Editing a minibinder against hydroxyacylglutathione hydrolase

The target is hydroxyacylglutathione hydrolase from Alphaproteobacteria.

Target sequence: MPLELVTLPCLADNYAYLIHDPATGATGVVDVPEAAPILAELARREWVLSDILLTHHHDDHIGGVAALRAATGARVWGAAADRHRLPPLDKALGEGDAVPFGSQSAAVLEVPGHTIGHIAFVFAEAGLAFTGDSLMAAGCGRLFEGSPEQMWASLQKLAALPDATRICSGHEYTAANLRFAAAVEPANPAIAARTLRVMKARGEGRPSVPSRLSGERATNPFLRANLPEMKAAVGMSGASGAEVFAALRAQKDRF

Starting minibinder: MTEEERAYKRLAELFMEIPLDIDVEFYLEDLISAGEYKKADSKIDKINENGDEYQKELIDFIQ

Modelled complex:
């Protein structure tokens, strides 16, 4: 039975994601930028929040956790490696751990790069991956604490998921990310098509996320760094994928 | 123009002309990225001819 997914705008450009298992009534949220929009949606849906899942420790992903926990009593799950920087955890997680959730479970992947303790939650049966600020729509997070080699490895881990996986990422950055993607690969027709679709959605006030992993492989320069055509596009035909990724990340940082 | 370039151009024109359900958009993109150009063309043709009725059929098929 599929999970129900709600993409909730929070703050200026963040997303929280509500997930609901209709078979059991289990309800979770992935990241809590602020509590009020989440509480309003829970009330509208008559859902009872049982679990808070945190991808990383940045304030715009955890800022509402204290208020949400106080209002709901939900259990808080987060990376063991970041326990000292996260809100108090009921459950601490590492690579390969599972998060039971109603009739399903999420596998935990460690995906360092944006932060060193960043994790992703993969609900394989539902076809959902919650990636925070690691793999993002047409982009990836800035490297505040990790190395380019770490982020490249993390992105390869996520890129190995099934093609139909929906990538639920943390911010509404897709239009800006596609401007960079188009600058790097101006002849890529998938980027042009995705740009028009995103411009239309954003003009109508609709989120650009979740995205499809197959679409990310076709358009996201940070997943394409190992391809001969991407290496050629940046003048690095003899370099490794990791070296091309590092160059692309540096290029985007100054774009 | 390659078949891939032609197929994506056609899809982009459809995105701008007809409101599509997000699952239909994803399905069409997946067909093109998998090289199923004739199949994508056929689905786009049917959407243009039958509009929302055909989109509903596709959504039921995808689900």
């Amino acid at each position: 039975m599929p999970l129900e997914l709600v993409t909730l705008p929070c703050l200026a450009d963040n997303y929280a994601y509500l997930i609901h298992d209709p078979a059991t009534g289990a309800t979770g949220v992935v990241d809590v930028p602020e509590a009020a929009p989440i509480l309003a949606e829970l009330a509208r849906r008559e859902w009872v929040l049982s679990d808070i899942l945190l991808t990383h420790h940045h304030d715009d992903h955890i800022g509402g956790v204290a208020a949400l926990r106080a209002a709901t009593g939900a259990r808080v799950w987060g990376a063991a490696a970041d326990r000292h920087r996260l809100p108090p955890l009921d459950k601490a997680l590492g690579e390969g751990d599972a998060v039971p959730f109603g009739s399903q479970s999420a596998a935990v992947l460690e995906v360092p790069g944006h932060t060193i303790g960043h994790i992703a939650f993969v609900f394989a049966e539902a076809g959902l991956a919650f990636t925070g600020d690691s793999l993002m729509a047409a982009g990836c997070g800035r490297l505040f604490e990790g190395s380019p080699e770490q982020m490249w490895a993390s992105l390869q881990k996520l890129a190995a998921l099934p093609d139909a996986t929906r990538i639920c990422s943390g911010h509404e950055y897709t239009a800006a990310n596609l401007r960079f993607a188009a600058a790097v690969e101006p002849a890529n027709p998938a980027i042009a098509a995705r740009t028009l679709r995103v411009m239309k959605a954003r003009g109508e006030g609709r989120p650009s996320v979740p995205s499809r992993l197959s679409g990310e492989r076709a358009t996201n320069p940070f997943l394409r760094a190992n391809l001969p055509e991407m290496k050629a596009a940046v003048g690095m035909s003899g370099a490794s994928g990791a070296e091309v990724f590092a160059a692309l990340r540096a290029q985007k940082d100054r774009f | 123009m390659t078949e891939e370039e032609r197929a994506y151009k056609r899809l982009a024109e459809l995105f701008m002309e007809i409101p599509l359900d997000i699952d239909v958009e994803f399905y069409l993109e997946d067909l093109i990225s998998a090289g199923e150009y004739k199949k994508a063309d056929s689905k786009i043709d049917k959407i243009n001819e039958n509009g929302d009725e055909y989109q509903k059929e596709l959504i039921d098929f995808i689900q």

Every structure here is a prediction, and every effect on binding is computed from those structures, not measured.

Mutant 1. E29M underperforms the starting design in silico. E29, in the binder's second helix, forms a salt bridge with the target's R197. Methionine has a similar reach but no charge, and the mutant cannot be placed reliably on the target. The lost charge pair is a plausible cause, though there is no dependable structure to confirm it.

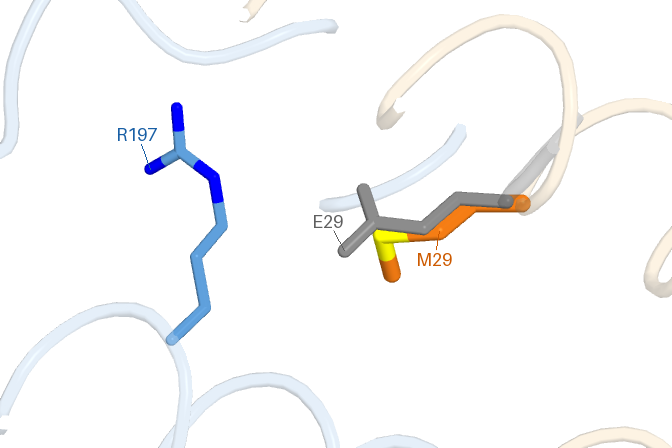
E29M beside the target's R197, with the old side chain in gray, the new one in orange and target residues in blue. In every panel, a dashed line is a polar contact in that particular model; only those that persist from model to model count as bonds in the text.

Mutant 2. E4N makes no real difference in the prediction. The glutamate, early in the binder's first helix, only grazes the target's P189, and the shorter, neutral asparagine does the same. Charge seems to count for little at this edge of the interface, and the starting design remains the current lead.

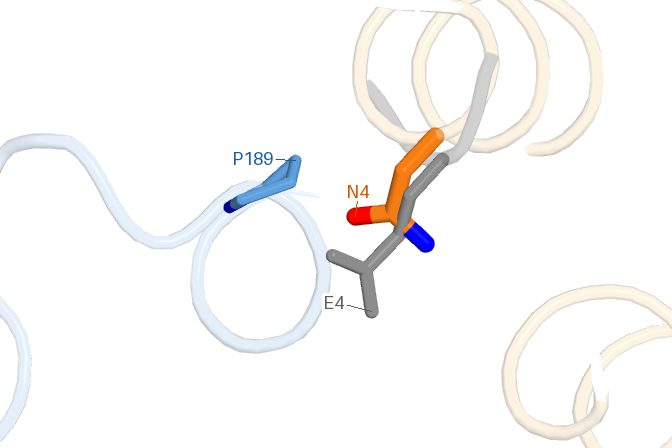
E4N and the target's P189.

Mutant 3. F26H is predicted to be harmful. F26, in the binder's second helix, rests its ring against the target's loop residues S211 and R212. Histidine is also aromatic, but smaller and more polar, and with it the binding position becomes uncertain. This patch may need a broader, more hydrophobic ring.

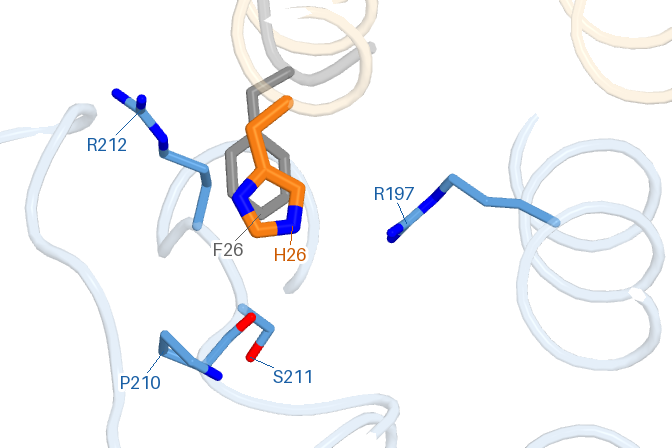
F26H among the target's R197, P210, S211 and R212.

Mutant 4. F26P comes out behind in the prediction. Proline removes the ring that lay against the target's S211 and R212, and it lacks the backbone NH that a helix uses for hydrogen bonding. No trustworthy arrangement of the complex emerges, so lost packing and a disturbed helix are both possible explanations.

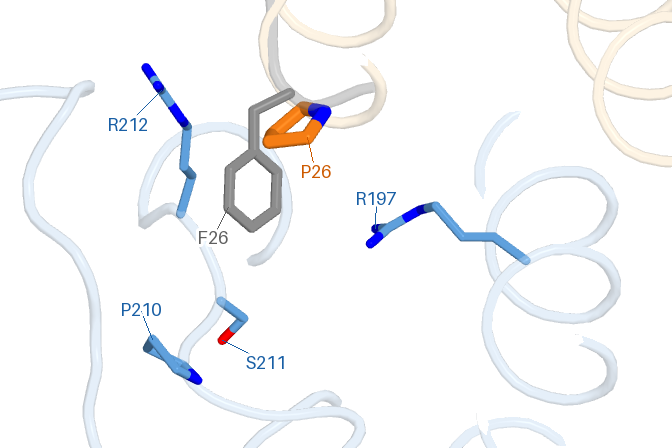
F26P with the target's R197, P210, S211 and R212.

Mutant 5. E29L is predicted to destabilize the complex. Leucine suits a helix well, but it cannot reproduce the glutamate's salt bridge to the target's R197, and the model no longer settles on a binding mode. As with methionine, a medium-sized hydrophobic side chain apparently offers too little in exchange.

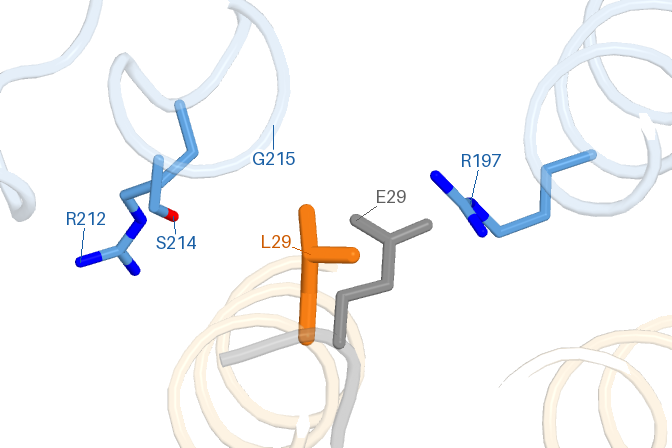
E29L near the target's R197, R212, S214 and G215.

Mutant 6. With E25R, the binder underperforms in silico. E25 lies one helical turn from E29, and it both leans against the target's R197 and forms a salt bridge with it. The edit puts a positive charge next to that arginine. Repulsion is a likely reason, although the mutant's placement is too doubtful to show it.

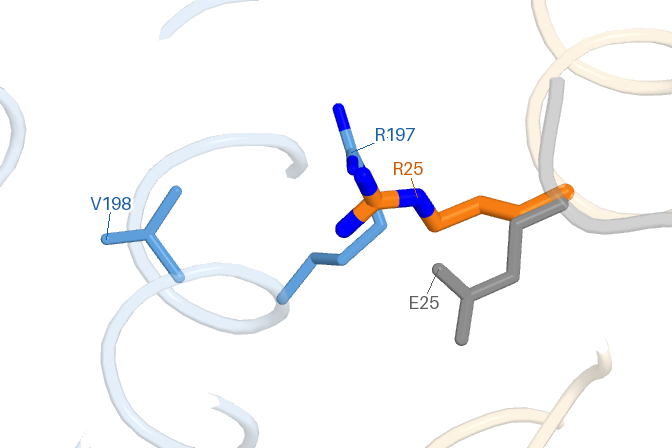
E25R, overlaid on the earlier design's pose, with the target's R197 and V198.

Mutant 7. Y8L falls behind the current lead in the prediction. Y8, in the binder's first helix, covers P189 and A190 on a target helix. Proline and alanine present a compact, nonpolar surface that suits a flat ring. Leucine is hydrophobic but probably covers less of it, and its complex is not modelled with confidence.

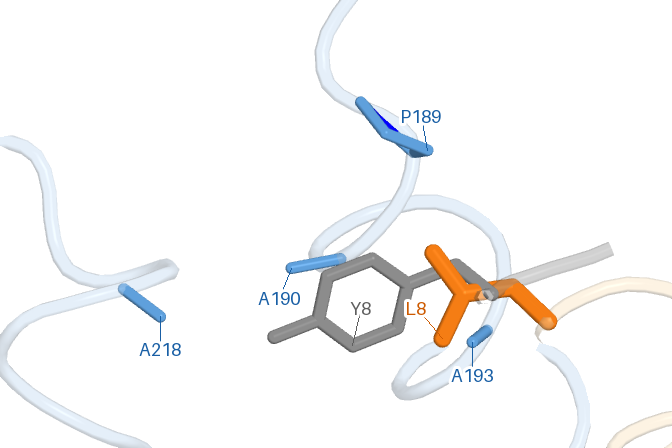
Y8L opposite the target's P189, A190, A193 and A218.

Mutant 8. The prediction for E25K is that it harms binding. Lysine, like arginine, reverses the charge that paired with the target's R197, and again the binder finds no well-defined position. Similar results from two different basic side chains suggest that positive charge is unwelcome here.

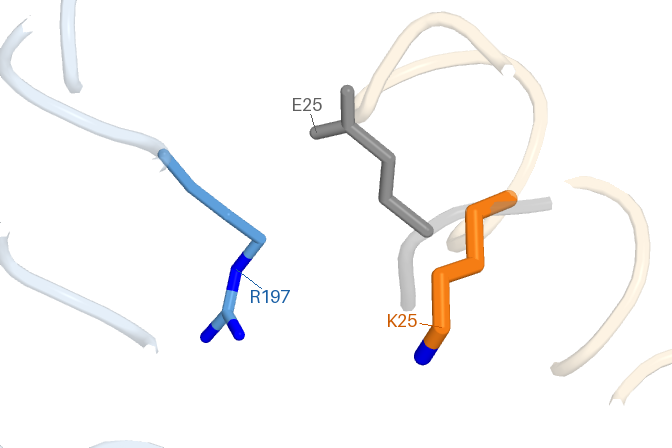
E25K next to the target's R197.

Mutant 9. D30P is predicted to destabilize the complex. D30, in the binder's second helix, makes a salt bridge with the target's R212 and a hydrogen bond with S214. Proline's side chain can do neither, and it may also bend the helix. The resulting model is too uncertain to separate these effects.

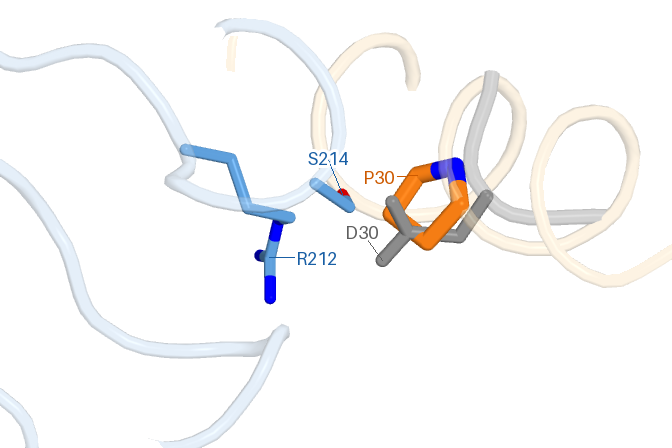
D30P with the target's R212 and S214.

Mutant 10. Y8M underperforms in silico. Methionine is longer and more flexible than leucine, yet it too yields no reliable complex once the tyrosine is gone from the target's P189 and A190. Hydrophobicity alone appears insufficient, which points to the size or shape of the ring.

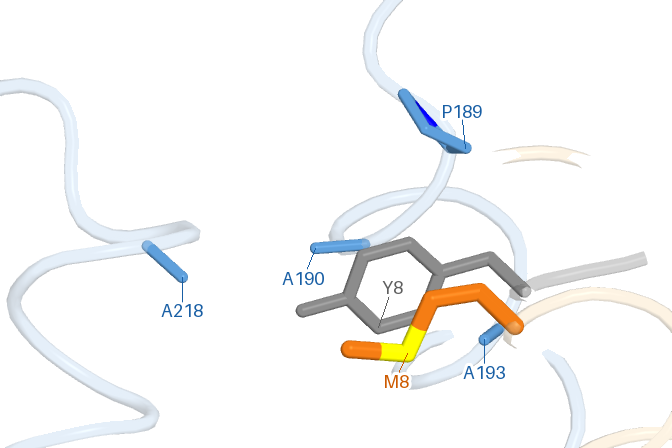
Y8M facing the target's P189, A190, A193 and A218.

Mutant 11. For F15L, the predicted effect is harmful. F15, farther along the binder's first helix, lies against the target's A193 and R197. An aromatic face can cover both an alanine's methyl group and the long side chain of an arginine. Leucine presumably does this less well, though its own contacts cannot be read from so uncertain a model.

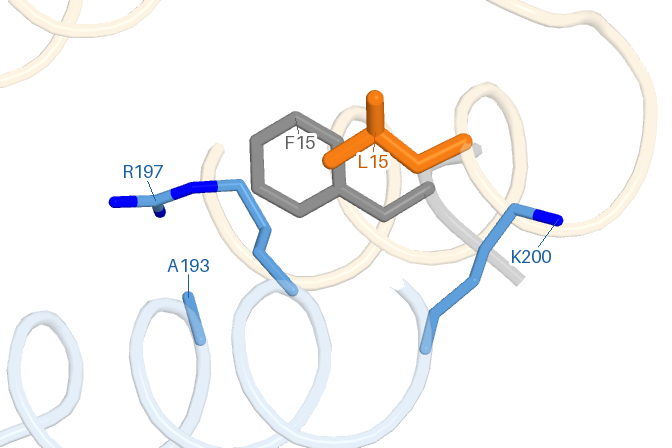
F15L by the target's A193, R197 and K200.

Mutant 12. E29W is predicted to be harmless, with no clear gain. The salt bridge to the target's R197 disappears, and the tryptophan instead spreads over A190, A193 and R194. The binder's Y8 gains contact with A193 as F15 loses it, and F26 reaches the target's R166. This new packing may repay the lost charge pair in a way that methionine and leucine could not. The starting design is still the current lead.

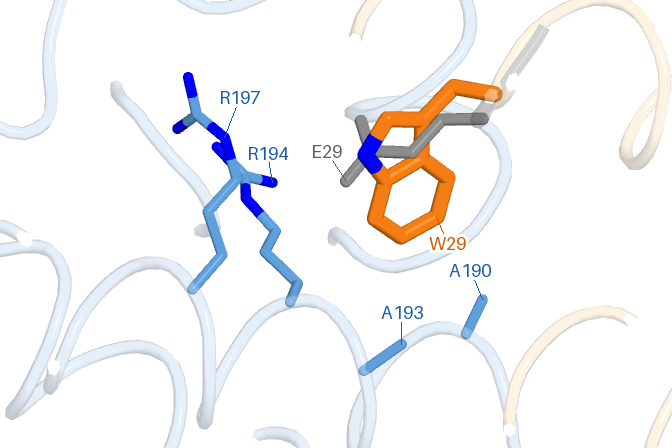
E29W with the target's A190, A193, R194 and R197.

Mutant 13. F26W outperforms the current lead by a wide margin in silico. Tryptophan keeps the phenylalanine's contacts with the target's S211 and R212 and extends to R166, on a strand. The binder's first helix also engages more of the target, with Y8 meeting A193, F15 meeting L196 and M16 meeting K200. Broad rings often lie favorably against arginines, and this one may help seat the whole binder, consistent with the poorer showing of histidine and proline. The F26W mutant becomes the current lead.

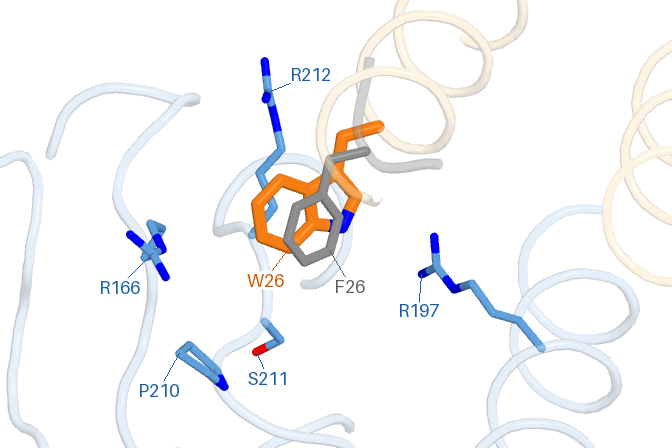
F26W among the target's R166, R197, P210, S211 and R212.

Mutant 14. I59L, added to F26W, leaves the predicted binding about level. Neither isoleucine nor leucine at this site in the binder's fourth helix keeps in contact with the target. Elsewhere, the backbone of the binder's F15 gains a hydrogen bond to the target's K200, while the F15 contact with L196 and the M16 contact with K200 are lost. These distant shifts bring no net benefit, and the edit is not kept.

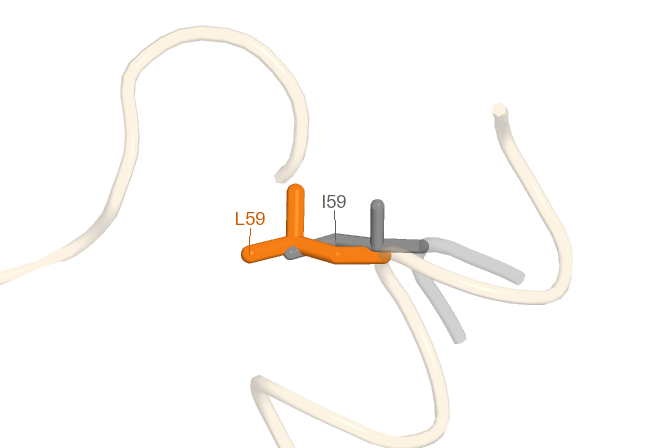
I59L, with no target residue near enough to be drawn.

Mutant 15. Y8L, now made alongside F26W, comes out far behind in the prediction. In the current lead, the tyrosine spans the target's P189, A190 and A193, and with leucine the complex again has no dependable geometry. The gain at position 26 evidently does not make the ring in the first helix dispensable.

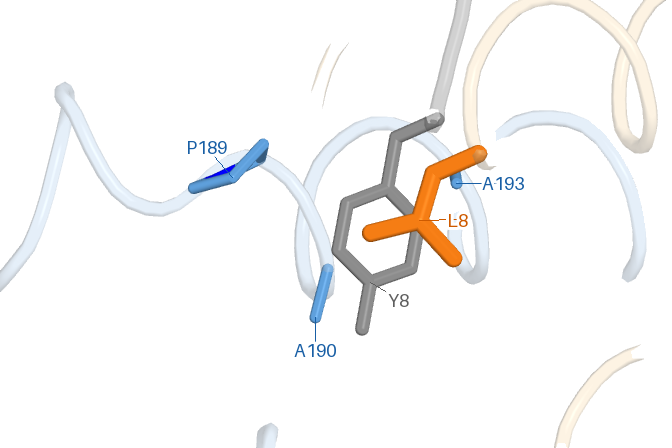
Y8L against the target's P189, A190 and A193.

Mutant 16. A12G is predicted to stabilize the complex greatly. In the current lead, A12 of the binder's first helix just brushes the target's L196, and glycine makes only faint contact with A193 and L196. The backbones of the binder's F15 and I18 gain hydrogen bonds to the target's K200. Meanwhile, F15 leaves L196, M16 stops resting against K200, and E25 loses its salt bridge to R197. Glycine usually costs helix stability, but removing a methyl group may let this helix settle differently against the target. The contacts do not fully explain so large a gain. The current lead now carries both A12G and F26W.

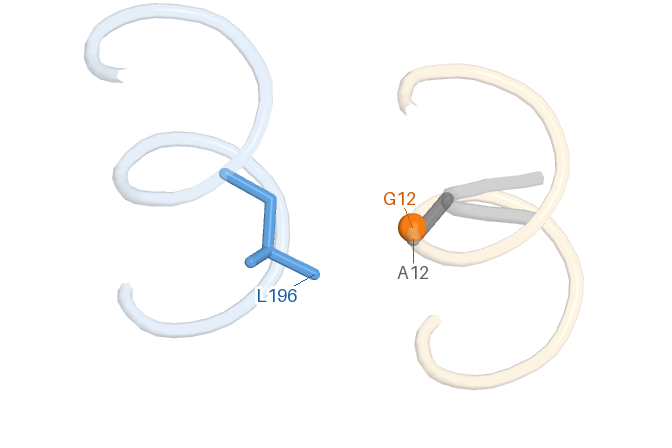
A12G near the target's L196.

Mutant 17. E17S is neutral in silico. Position 17 sits at the end of the binder's first helix, and neither glutamate nor serine makes a lasting contact with the target. With no interaction to lose or gain, the result is unsurprising, and the current lead keeps E17.

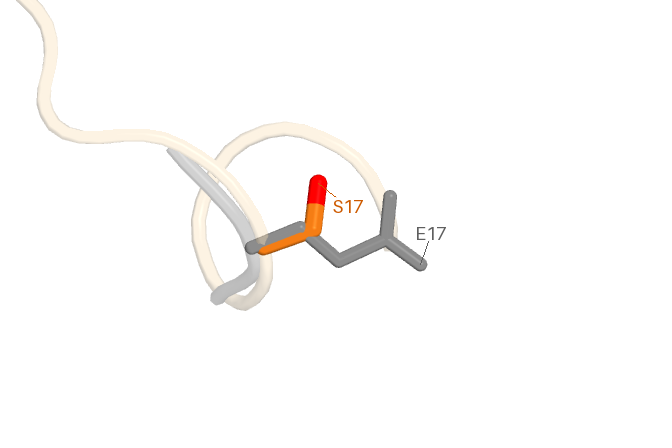
E17S, with no target residue within drawing range.

Mutant 18. E29D is predicted to be very harmful. Aspartate still forms the salt bridge with the target's R197, but it is one methylene group shorter. The binder's F15 loses contact with A193, and the backbone hydrogen bonds from F15 and I18 to K200 vanish. M16 returns to K200 and E25 regains its salt bridge with R197, but these do not compensate. One interpretation is that the binder shifts to keep the shorter acid paired, at the expense of the fit around its first helix. Preserving a salt bridge does not guarantee preserving the rest of an interface.

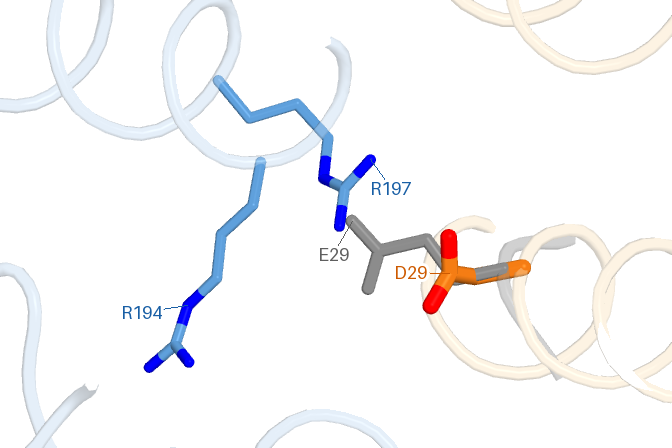
E29D with the target's R194 and R197.

The best design overall is mutant 16, which combines A12G and F26W. It far outperforms the starting design in silico, and its interface is modelled with confidence.

Final minibinder: MTEEERAYKRLGELFMEIPLDIDVEWYLEDLISAGEYKKADSKIDKINENGDEYQKELIDFIQ

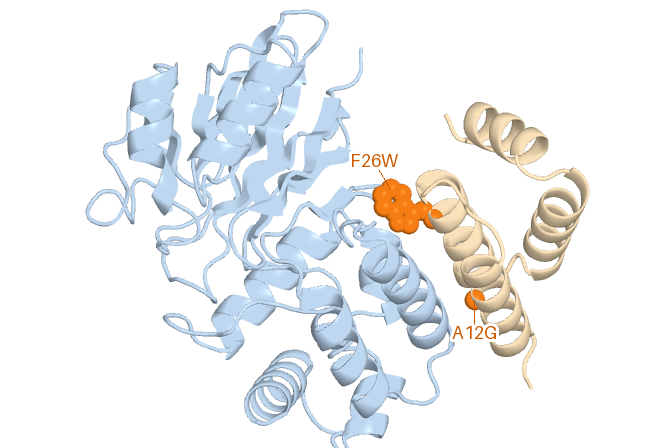
The whole final complex, with the target in pale blue, the binder in pale orange and the side chains that differ from the start as orange spheres.

For this target, the predictions favor aromatic side chains at three binder positions. Y8 covers the target's P189, A190 and A193, F15 lies on A193 and R197, and W26 spans R166, S211 and R212, where tryptophan is much preferred to phenylalanine. They also favor glycine over alanine at binder position 12, at least alongside W26. In that arrangement, the backbones of the binder's F15 and I18 hydrogen-bond to the target's K200, M16 rests on L196, and E4 and E5 border P189.

Facing the target's arginines, the predictions favor keeping the acids of the binder's second helix. E25 lies against R197, E29 forms a salt bridge with it, and D30 engages R212 and S214. Position 29 appears to need either glutamate's charge and reach together or a large ring that packs in its place, although tryptophan only breaks even and is tested only in the starting design.

The computed results argue against leucine or methionine at binder positions 8 and 29, leucine at 15, positive charge at 25, histidine at 26, aspartate at 29 and proline at 26 or 30. The edits tried at positions 4, 17 and 59, at the fringe of the interface or outside it, are predicted to change little.